The target was an RNA polymerase sigma factor 70 region 4 type 2 domain-containing protein from Candidatus Woesearchaeota, possibly a single domain of it: MGKKRKNSTNQRSELLRFLQKTYQITQEDLLILQKEKEKEKIEHQSHYIPVSIFAQSPLSSLEAITCFLRDIKNLKFADMEKILGRDQRVLSTTYRNAKKKHPSSIKTSKTRYYFPCHLISNKKLSVLENIVFYLKKEYKLSNSKIALELNKDPRTVWTVLNRIKQKENKK

The starting binder was a nanobody (VHH): QVQLVESGGGLVQAGDSLRLSCAASGRTSLILSMGWFRQAPGKERERVASIKIYNGITDYADSVKGRFTISRDNAKRTLYLQMNTLKPEDTAVYYCAAKVWIEGDYWGQGTQVTVSS

Backbone model:
């Protein structure tokens, strides 16, 4: 028998009631903690990019990052140079080329997966290699799931991961 | 290259509090997470607490939940571990560790924490 288990409408509500009853933690106390956690998450995520932007053909991974930081986060190219470790004129050219390919604003959709874009300052790995490796190691996603999230052929993901392994072995 | 230097260890009584510090220096921009590990004599090194640098998510070993709090000061590049309600079983050498993107793990030299009955 296959059953689709639908969690109760609010297991967090049940946990909340338990905490309130057992430990006398007020609902206000829990709300304050939730707000502080959310604020901390937002502040730290100023450089985190939703992985969904990388699935937008025809943009390259660097083009998607550049458009997101420019159009959505309103960063100057000089700021992006410090974060990404790439010359601001190269980033400006990247942005222009991206806008020719995709004139509208880059779309963001909700996702569980975020990428800290400053990691591409490590130039031992290509931009795509940094993204794929991060999803593999930090989110522990399968190759097929990574391919799905990035709108890439699974063979490409496999090839990228093998190149990374070879680079690790050579230092 | 990342260097980690712990401080704040010592001898305390059960029930006391202690605050460990870990100063990070060198090429710290690619640190993904930092954490505190401990190793008691004759035991394997175990994770005590960790924090992800860019989203602030923390994780704790069950044995220290509610007693220990990990935090960091980005401006000073310093990681802290506040240890409250210390027990003799918390006695160990405490190590600061950093997981650096691509480069792997870096460790400090350790600081001794001894909790007497």
């Amino acid at each position: 028998m296959g059953k689709k288990r639908k969690n109760s409408t609010n297991q967090r509500s049940e946990l909340l009631r338990f905490l309130q009853k057992t430990y006398q933690i007020t609902q206000e106390d829990l709300l304050i903690l939730q707000k502080e956690k959310e604020k901390e998450k937002i502040e730290h995520q100023s450089h985190y990019i939703p992985v969904s932007i990388f699935a937008q053909s025809p943009l390259s991974s660097l083009e998607a990052i550049t458009c997101f930081l420019r159009d959505i986060k309103n960063l100057k190219f000089a700021d992006m140079e410090k974060i990404l470790g790439r010359d601001q004129r190269v980033l400006s050219t990247t942005y222009r080329n991206a806008k020719k390919k995709h004139p509208s604003s880059i779309k963001t959709s909700k996702t569980r997966y975020y990428f800290p874009c400053h990691l591409i300052s490590n130039k031992k790995l290509s931009v795509l290699e940094n993204i794929v490796f991060y999803l593999k190691k930090e989110y522990k996603l399968s190759n097929s799931k990574i391919a799905l999230e990035l709108n890439k052929d699974p063979r490409t993901v496999w090839t990228v991961l093998n190149r990374i392994k070879q680079k690790e072995n050579k230092k | 290259q990342v260097q980690l230097v712990e401080s704040g260890g010592g001898l305390v009584q059960a029930g006391d509090s202690l605050r460990l510090s870990c100063a990070a220096s060198g090429r710290t921009s690619l640190i993904l997470s930092m954490g505190w590990f401990r190793q008691a004599p004759g035991k394997e090194r175990e994770r005590v607490a960790s924090i992800k640098i860019y989203n602030g998510i923390t994780d704790y070993a069950d044995s220290v939940k509610g007693r220990f709090t990990i935090s960091r000061d980005n401006a000073k590049r310093t990681l802290y571990l506040q240890m409250n309600t210390l027990k003799p079983e918390d006695t160990a050498v405490y190590y600061c560790a950093a997981k650096v993107w691509i480069e792997g793990d870096y460790w400090g030299q350790g600081t001794q924490v001894t909790v007497s009955s």

The site combined hydrophobic helical residues of the target (Leu119, Phe133, Tyr134) with a largely polar stretch from Glu38 to Ser46, a loop from Asn122 to Leu125, and the charged C-terminus. The starting nanobody met it with Leu30 and Leu32 of CDR1, Tyr54 of CDR2, and Trp101 and Ile102 of CDR3, while its Lys99 formed a salt bridge with target Glu138. Numbering is sequential along each chain rather than by an antibody scheme. All structures and changes in binding described here were computed, not measured.

## Round 1

The p.Tyr54Glu/p.Asn55Ser variant scored level with the starting design. Binder Tyr54 had packed against target Tyr48 and His118 and hydrogen-bonded to the latter. In a shifted pose, Glu54 only grazed these residues, and Ser55 brushed target Ile42. The contacts did not explain why this loss went unpenalized.

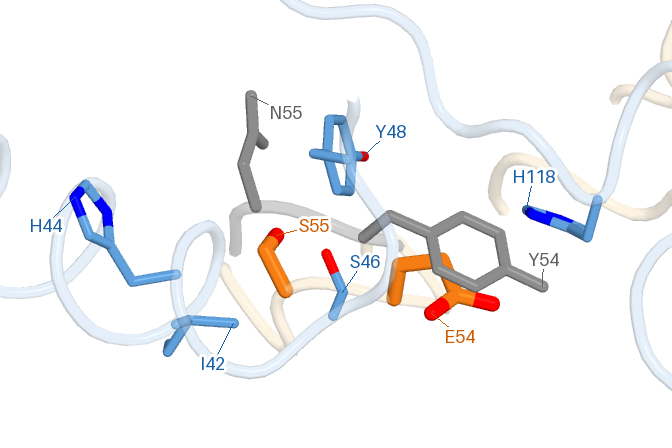
p.Tyr54Glu/p.Asn55Ser near target Ile42, Tyr48 and His118, with old side chains in gray, new ones in orange and target residues in blue. Each close-up shows one of several predicted models, with close polar atoms joined by dashes; the text counts only contacts that most of the models share.

## Round 2

With p.Leu32Arg/p.Tyr54Met/p.Trp101Val, computed binding went down, and no reliable pose emerged. Binder Trp101 had lain against target Leu119, Phe133 and Tyr134 and hydrogen-bonded to Asn130. Valine offers neither that broad surface nor a side-chain donor, and Arg32 put a charge where leucine had met target Leu119. Either could have contributed, as could the loss of Tyr54.

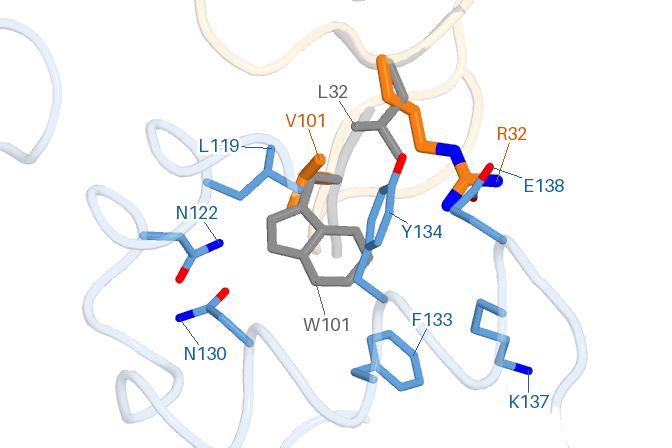
p.Trp101Val and p.Leu32Arg laid onto the earlier pose, near target Leu119, Asn130, Phe133 and Tyr134.

## Round 3

The single substitution p.Asn55His left predicted binding essentially unchanged. Histidine, like asparagine, made only glancing contact with target Tyr48, suggesting that position 55 contributed little in this pose.

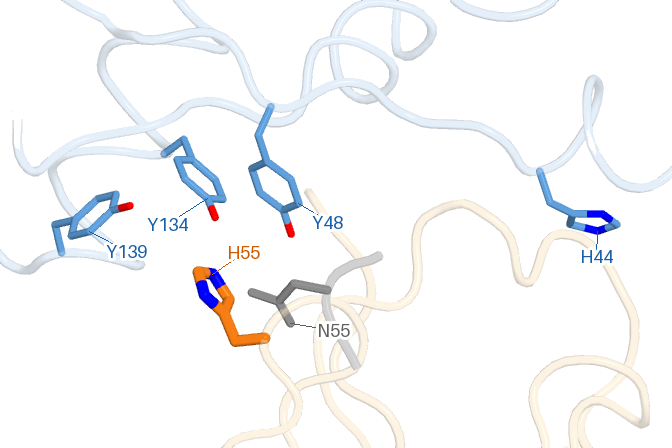
p.Asn55His beside target His44 and Tyr48.

## Round 4

The p.Leu32Gly/p.Tyr54Gly/p.Asn55Gly/p.Trp101Asn variant was a poorer predicted binder and could not be placed with confidence. The glycines removed side chains that had packed on target Leu119, Tyr48 and His118, and may have loosened the loops. Asn101 could still donate a hydrogen bond but lacked the indole's hydrophobic face.

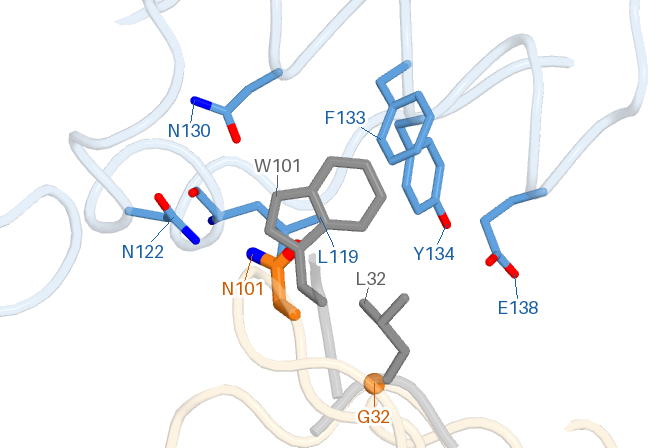
p.Trp101Asn and p.Leu32Gly laid onto the earlier pose, near target Leu119, Asn130 and Phe133.

## Round 5

By the model, p.Leu30Ile/p.Asn55Phe/p.Trp101Ile/p.Ile102Phe was less likely to bind than the starting design. Its pose was uncertain, leaving no dependable contacts to compare with those of binder Leu30 on target Leu119 or Ile102 on Leu125 and Phe133. All the new residues were hydrophobic, so hydrophobicity alone seemed insufficient. Losing Trp101 was a plausible cause, though not an isolated one.

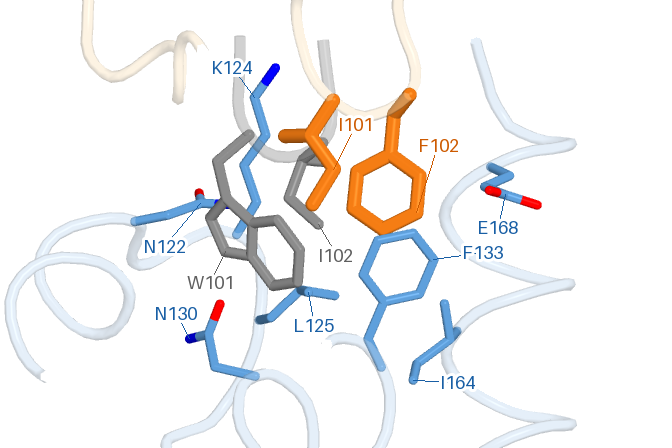
p.Trp101Ile and p.Ile102Phe near target Leu125, Asn130 and Phe133.

## Round 6

The p.Tyr54Glu/p.Asn55Val/p.Gly56Lys/p.Ile102Phe variant was predicted to bind more tightly and became the current lead. In a shifted pose, binder Phe102 kept isoleucine's contacts with target Leu125 and Phe133, extended to Lys124, Lys167 and Glu168, and made a backbone hydrogen bond with Lys171. Binder Trp101 also reached target Asn122.

In CDR2, Glu54 packed on target Tyr48 and His118, hydrogen-bonded to His47 and made a backbone hydrogen bond with Gln45, while Val55 and Lys56 skimmed Lys41. The larger ring at 102 probably filled its site better, but the gain belonged to the whole set. Unlike round 5, this variant paired Phe102 with Trp101.

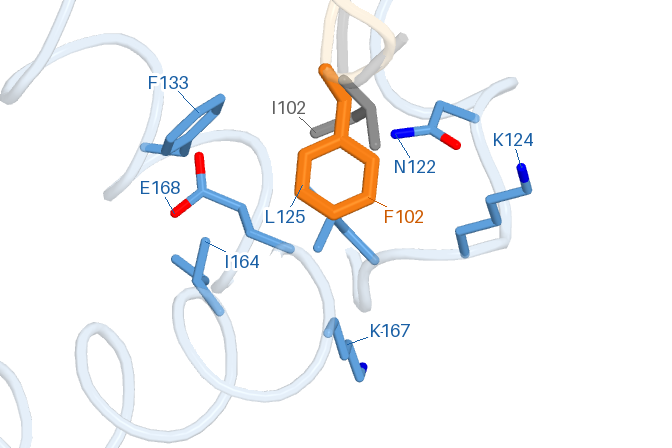
p.Ile102Phe among target Lys124, Leu125, Phe133, Lys167 and Glu168.

## Round 7

Computed binding fell sharply with p.Lys52Leu/p.Glu54Thr/p.Val55Ser/p.Trp101Gln, and the model settled on no trustworthy pose. Binder Lys52 and Val55 had contributed little direct contact, whereas Glu54 and Trp101 had both packed and hydrogen-bonded. A flexible, polar glutamine was presumably a poor substitute for indole against target Leu119, Phe133 and Tyr134.

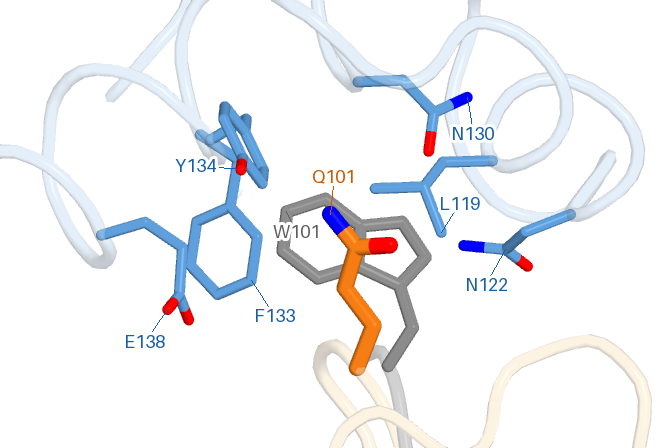
p.Trp101Gln laid onto the earlier pose, near target Leu119, Asn130, Phe133 and Tyr134.

## Round 8

The p.Thr28Ser/p.Ile57Asp variant scored above the current lead and replaced it. Binder Ile57 had made no lasting contact, but Asp57 formed a salt bridge with target Lys41. Nearby, binder Val55 now packed on target Glu38 and Lys41, and Glu54 gained Ile42 while losing its hydrogen bond to His47. Position 28 stayed clear of the target, making the new charge pair the likelier explanation.

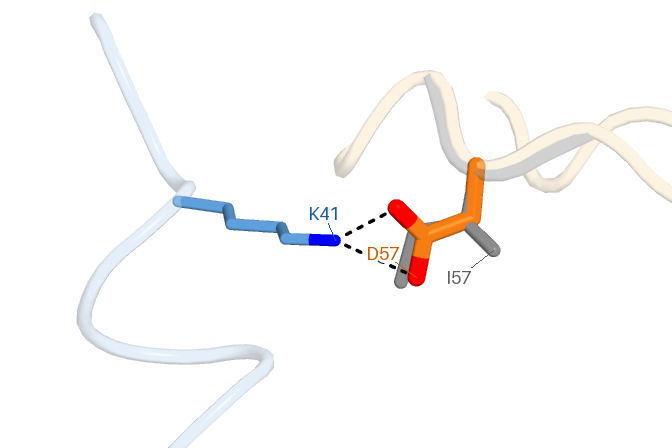
p.Ile57Asp beside target Lys41, with the old binder laid onto the new pose.

## Round 9

The p.Ser29Gly/p.Leu30Thr/p.Glu54Met/p.Asp59Gln variant was predicted to bind much more weakly. Binder Thr30 kept leucine's packing on target His118 and Leu119 and added a hydrogen bond to Ser121, but lost Asn122. Met54 moved from target Ile42 to His47 and His118, and Val55 left Glu38 and Lys41. Positions 29 and 59 made no steady contact before or after. The weakened CDR2 hold may have mattered, although the contacts hardly explained so large a drop.

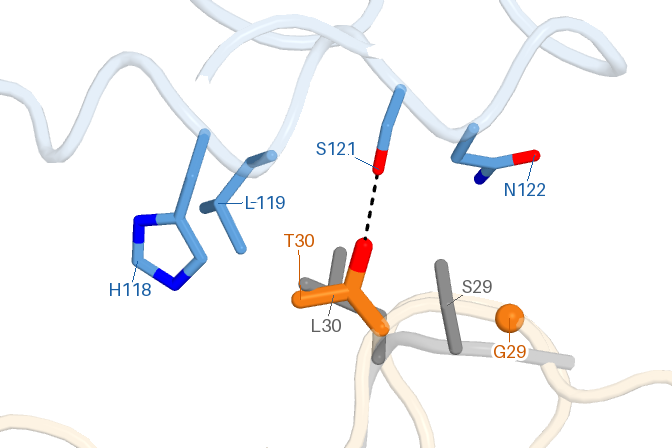
p.Leu30Thr and p.Ser29Gly near target His118, Leu119, Ser121 and Asn122.

## Round 10

Predicted binding held steady with p.Ser29Arg/p.Asp59Trp/p.Glu103Gln. Binder Glu103 had formed a salt bridge with target Lys124 and a backbone hydrogen bond with Lys171, whereas Gln103 simply packed on Lys124. Binder Phe102 gained target Asn122 but lost its own bond to Lys171. Arg29 scarcely met the target, and Trp59 stayed away from it. The salt bridge appeared dispensable, and the current lead was retained.

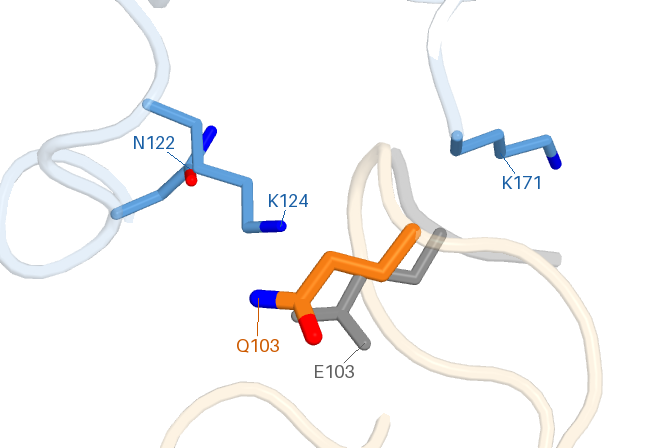
p.Glu103Gln near target Lys124 and Lys171.

## Round 11

On its own, p.Leu30Val produced a better predicted binder, which was carried forward. Leucine had packed on target His118, Leu119 and Asn122, and valine exchanged His118 for Ser121. The shorter, branched side chain may have sat more snugly against this turn. Threonine and isoleucine are branched too, but their companion substitutions in rounds 9 and 5 prevented a direct comparison.

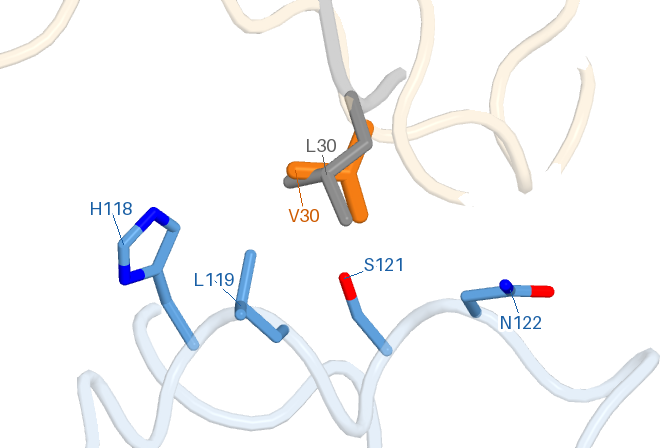
p.Leu30Val against target His118, Leu119, Ser121 and Asn122.

## Round 12

The p.Lys52Thr/p.Phe102Ile/p.Gly104His variant scored far below the current lead and had no well-defined pose. Binder Lys52 and Gly104 had only brushed target Glu38 and Lys171, respectively, while Phe102 had spanned the surface from Lys124 to Glu168. Reverting to isoleucine probably sacrificed that reach. However, the starting design had docked with Ile102, so the other substitutions, including a possible constraint on CDR3 from histidine, could have contributed.

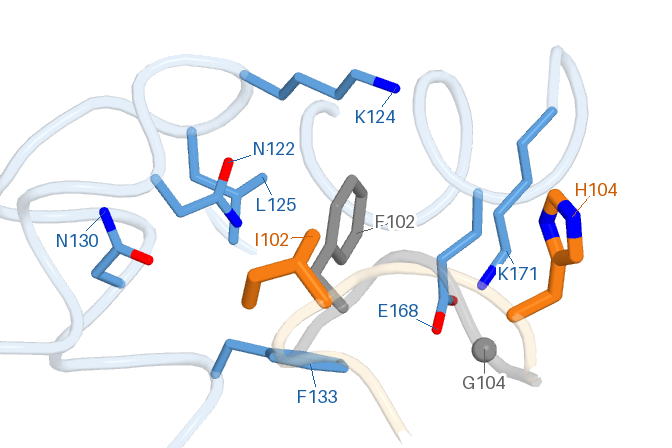
p.Phe102Ile and p.Gly104His laid onto the earlier pose, near target Lys124, Leu125, Phe133 and Lys171.

## Round 13

Computed binding went up with p.Ser28Glu/p.Glu54Tyr/p.Glu103Tyr, making this variant the current lead. The restored binder Tyr54 kept glutamate's contact with target His118, added Gln45 and formed a main-chain hydrogen bond with Glu43. Binder Lys56 paired its backbone with that of target Lys41. Tyr103 traded the Lys124 salt bridge for packing on Lys124 and Lys171, whose long aliphatic segments suit an aromatic ring. Glu28 remained peripheral.

The gain came even though binder Asp57 lost its salt bridge and Val30 left target Leu119. Backbone pairing and ring packing may together have outweighed those losses.

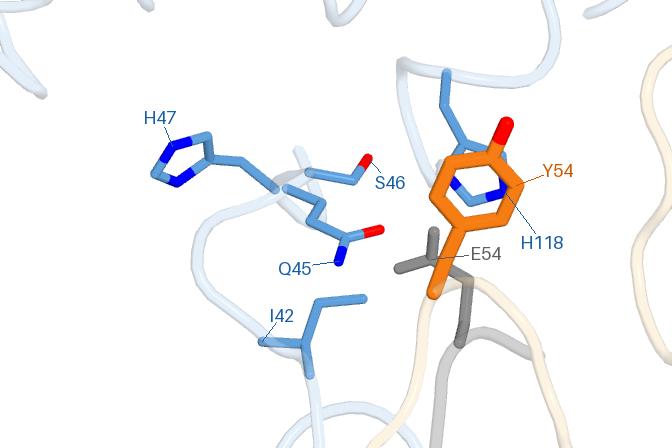
p.Glu54Tyr near target Ile42, Gln45 and His118.

## Round 14

The model rated p.Ile53Asn/p.Tyr54Ser less likely to bind. The pose shifted, and neither new residue held on to the target, where binder Ile53 had grazed Gln45 and Tyr54 had packed on Gln45 and His118. Binder Val55 and Lys56 also released target Lys41, although Val30 regained Leu119. The backbone pairing of CDR2 therefore seemed to depend on support from neighbouring side chains.

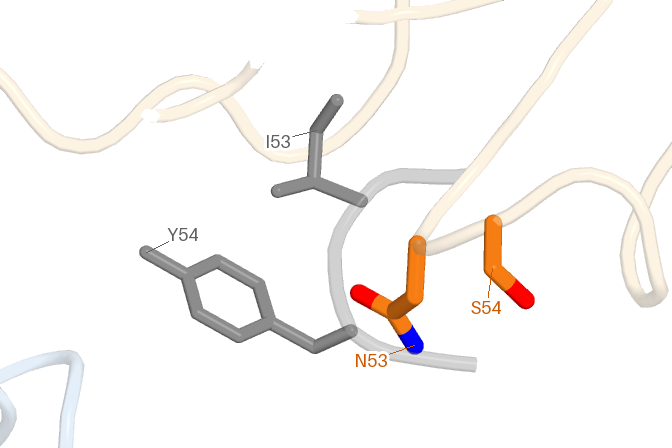
p.Tyr54Ser and p.Ile53Asn, with the old binder laid onto the new pose and no target residue close enough to draw.

## Round 15

The p.Tyr103Arg variant scored about the same as the current lead, which was kept. Arginine gave up the ring packing on target Lys124 and Lys171 and brought a like charge close to Lys124, while binder Phe102 lost its backbone bond to Lys171. The contacts suggested a penalty that did not appear, perhaps because these flexible lysines could adjust.

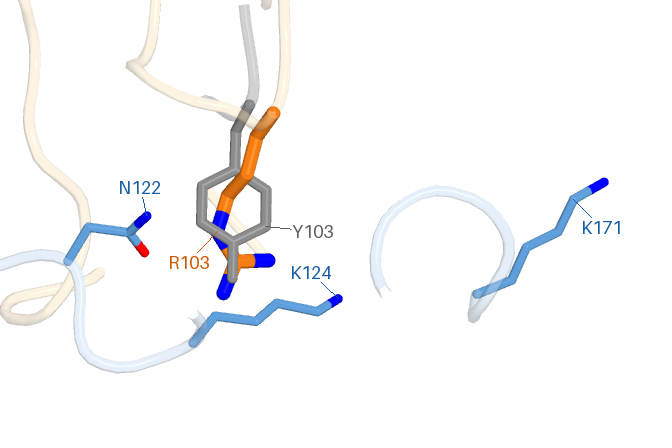
p.Tyr103Arg near target Lys124 and Lys171.

## Final design and target preferences

The best design overall was that of round 13: QVQLVESGGGLVQAGDSLRLSCAASGRESVILSMGWFRQAPGKERERVASIKIYVKDTDYADSVKGRFTISRDNAKRTLYLQMNTLKPEDTAVYYCAAKVWFYGDYWGQGTQVTVSS

It differed from the start by p.Thr28Glu/p.Leu30Val/p.Asn55Val/p.Gly56Lys/p.Ile57Asp/p.Ile102Phe/p.Glu103Tyr and was a far better predicted binder, with a confidently modelled interface.

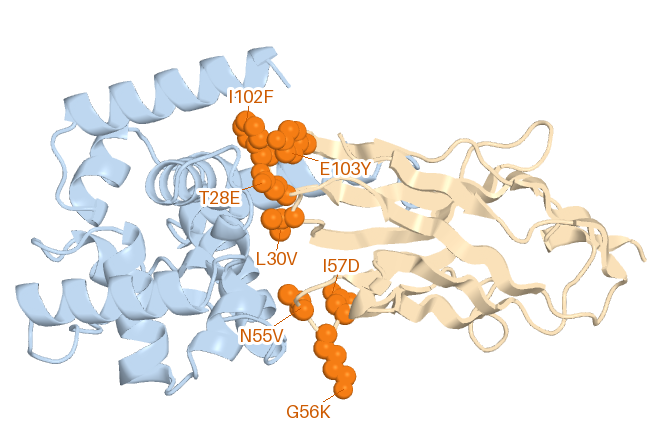
The final complex, with the target in pale blue, the binder in pale orange and side chains that differ from the start as orange spheres.

The predictions favored an aromatic pair in CDR3. Binder Trp101 covered target Leu119, Asn122, Phe133 and Tyr134 and hydrogen-bonded to Asn130, while Phe102 extended from Leu125 and Phe133 toward the C-terminus. Every variant lacking Trp101 lost its pose, although each also carried other substitutions. In CDR1, compact, nonpolar Val30 against target Ser121 and Asn122 was the only improvement traced to a single substitution.

In CDR2, the model favored backbone pairing with target Lys41 and Glu43, supported by binder Tyr54 and Val55, although glutamate at 54 was also workable. Position 103 tolerated acidic, neutral, aromatic and basic side chains, and the salt bridges to target Lys41 and Lys124 appeared optional. The predictions argued mainly against smaller residues at 101 and 102, and against changes at 53 and 54 that loosened CDR2 from the target.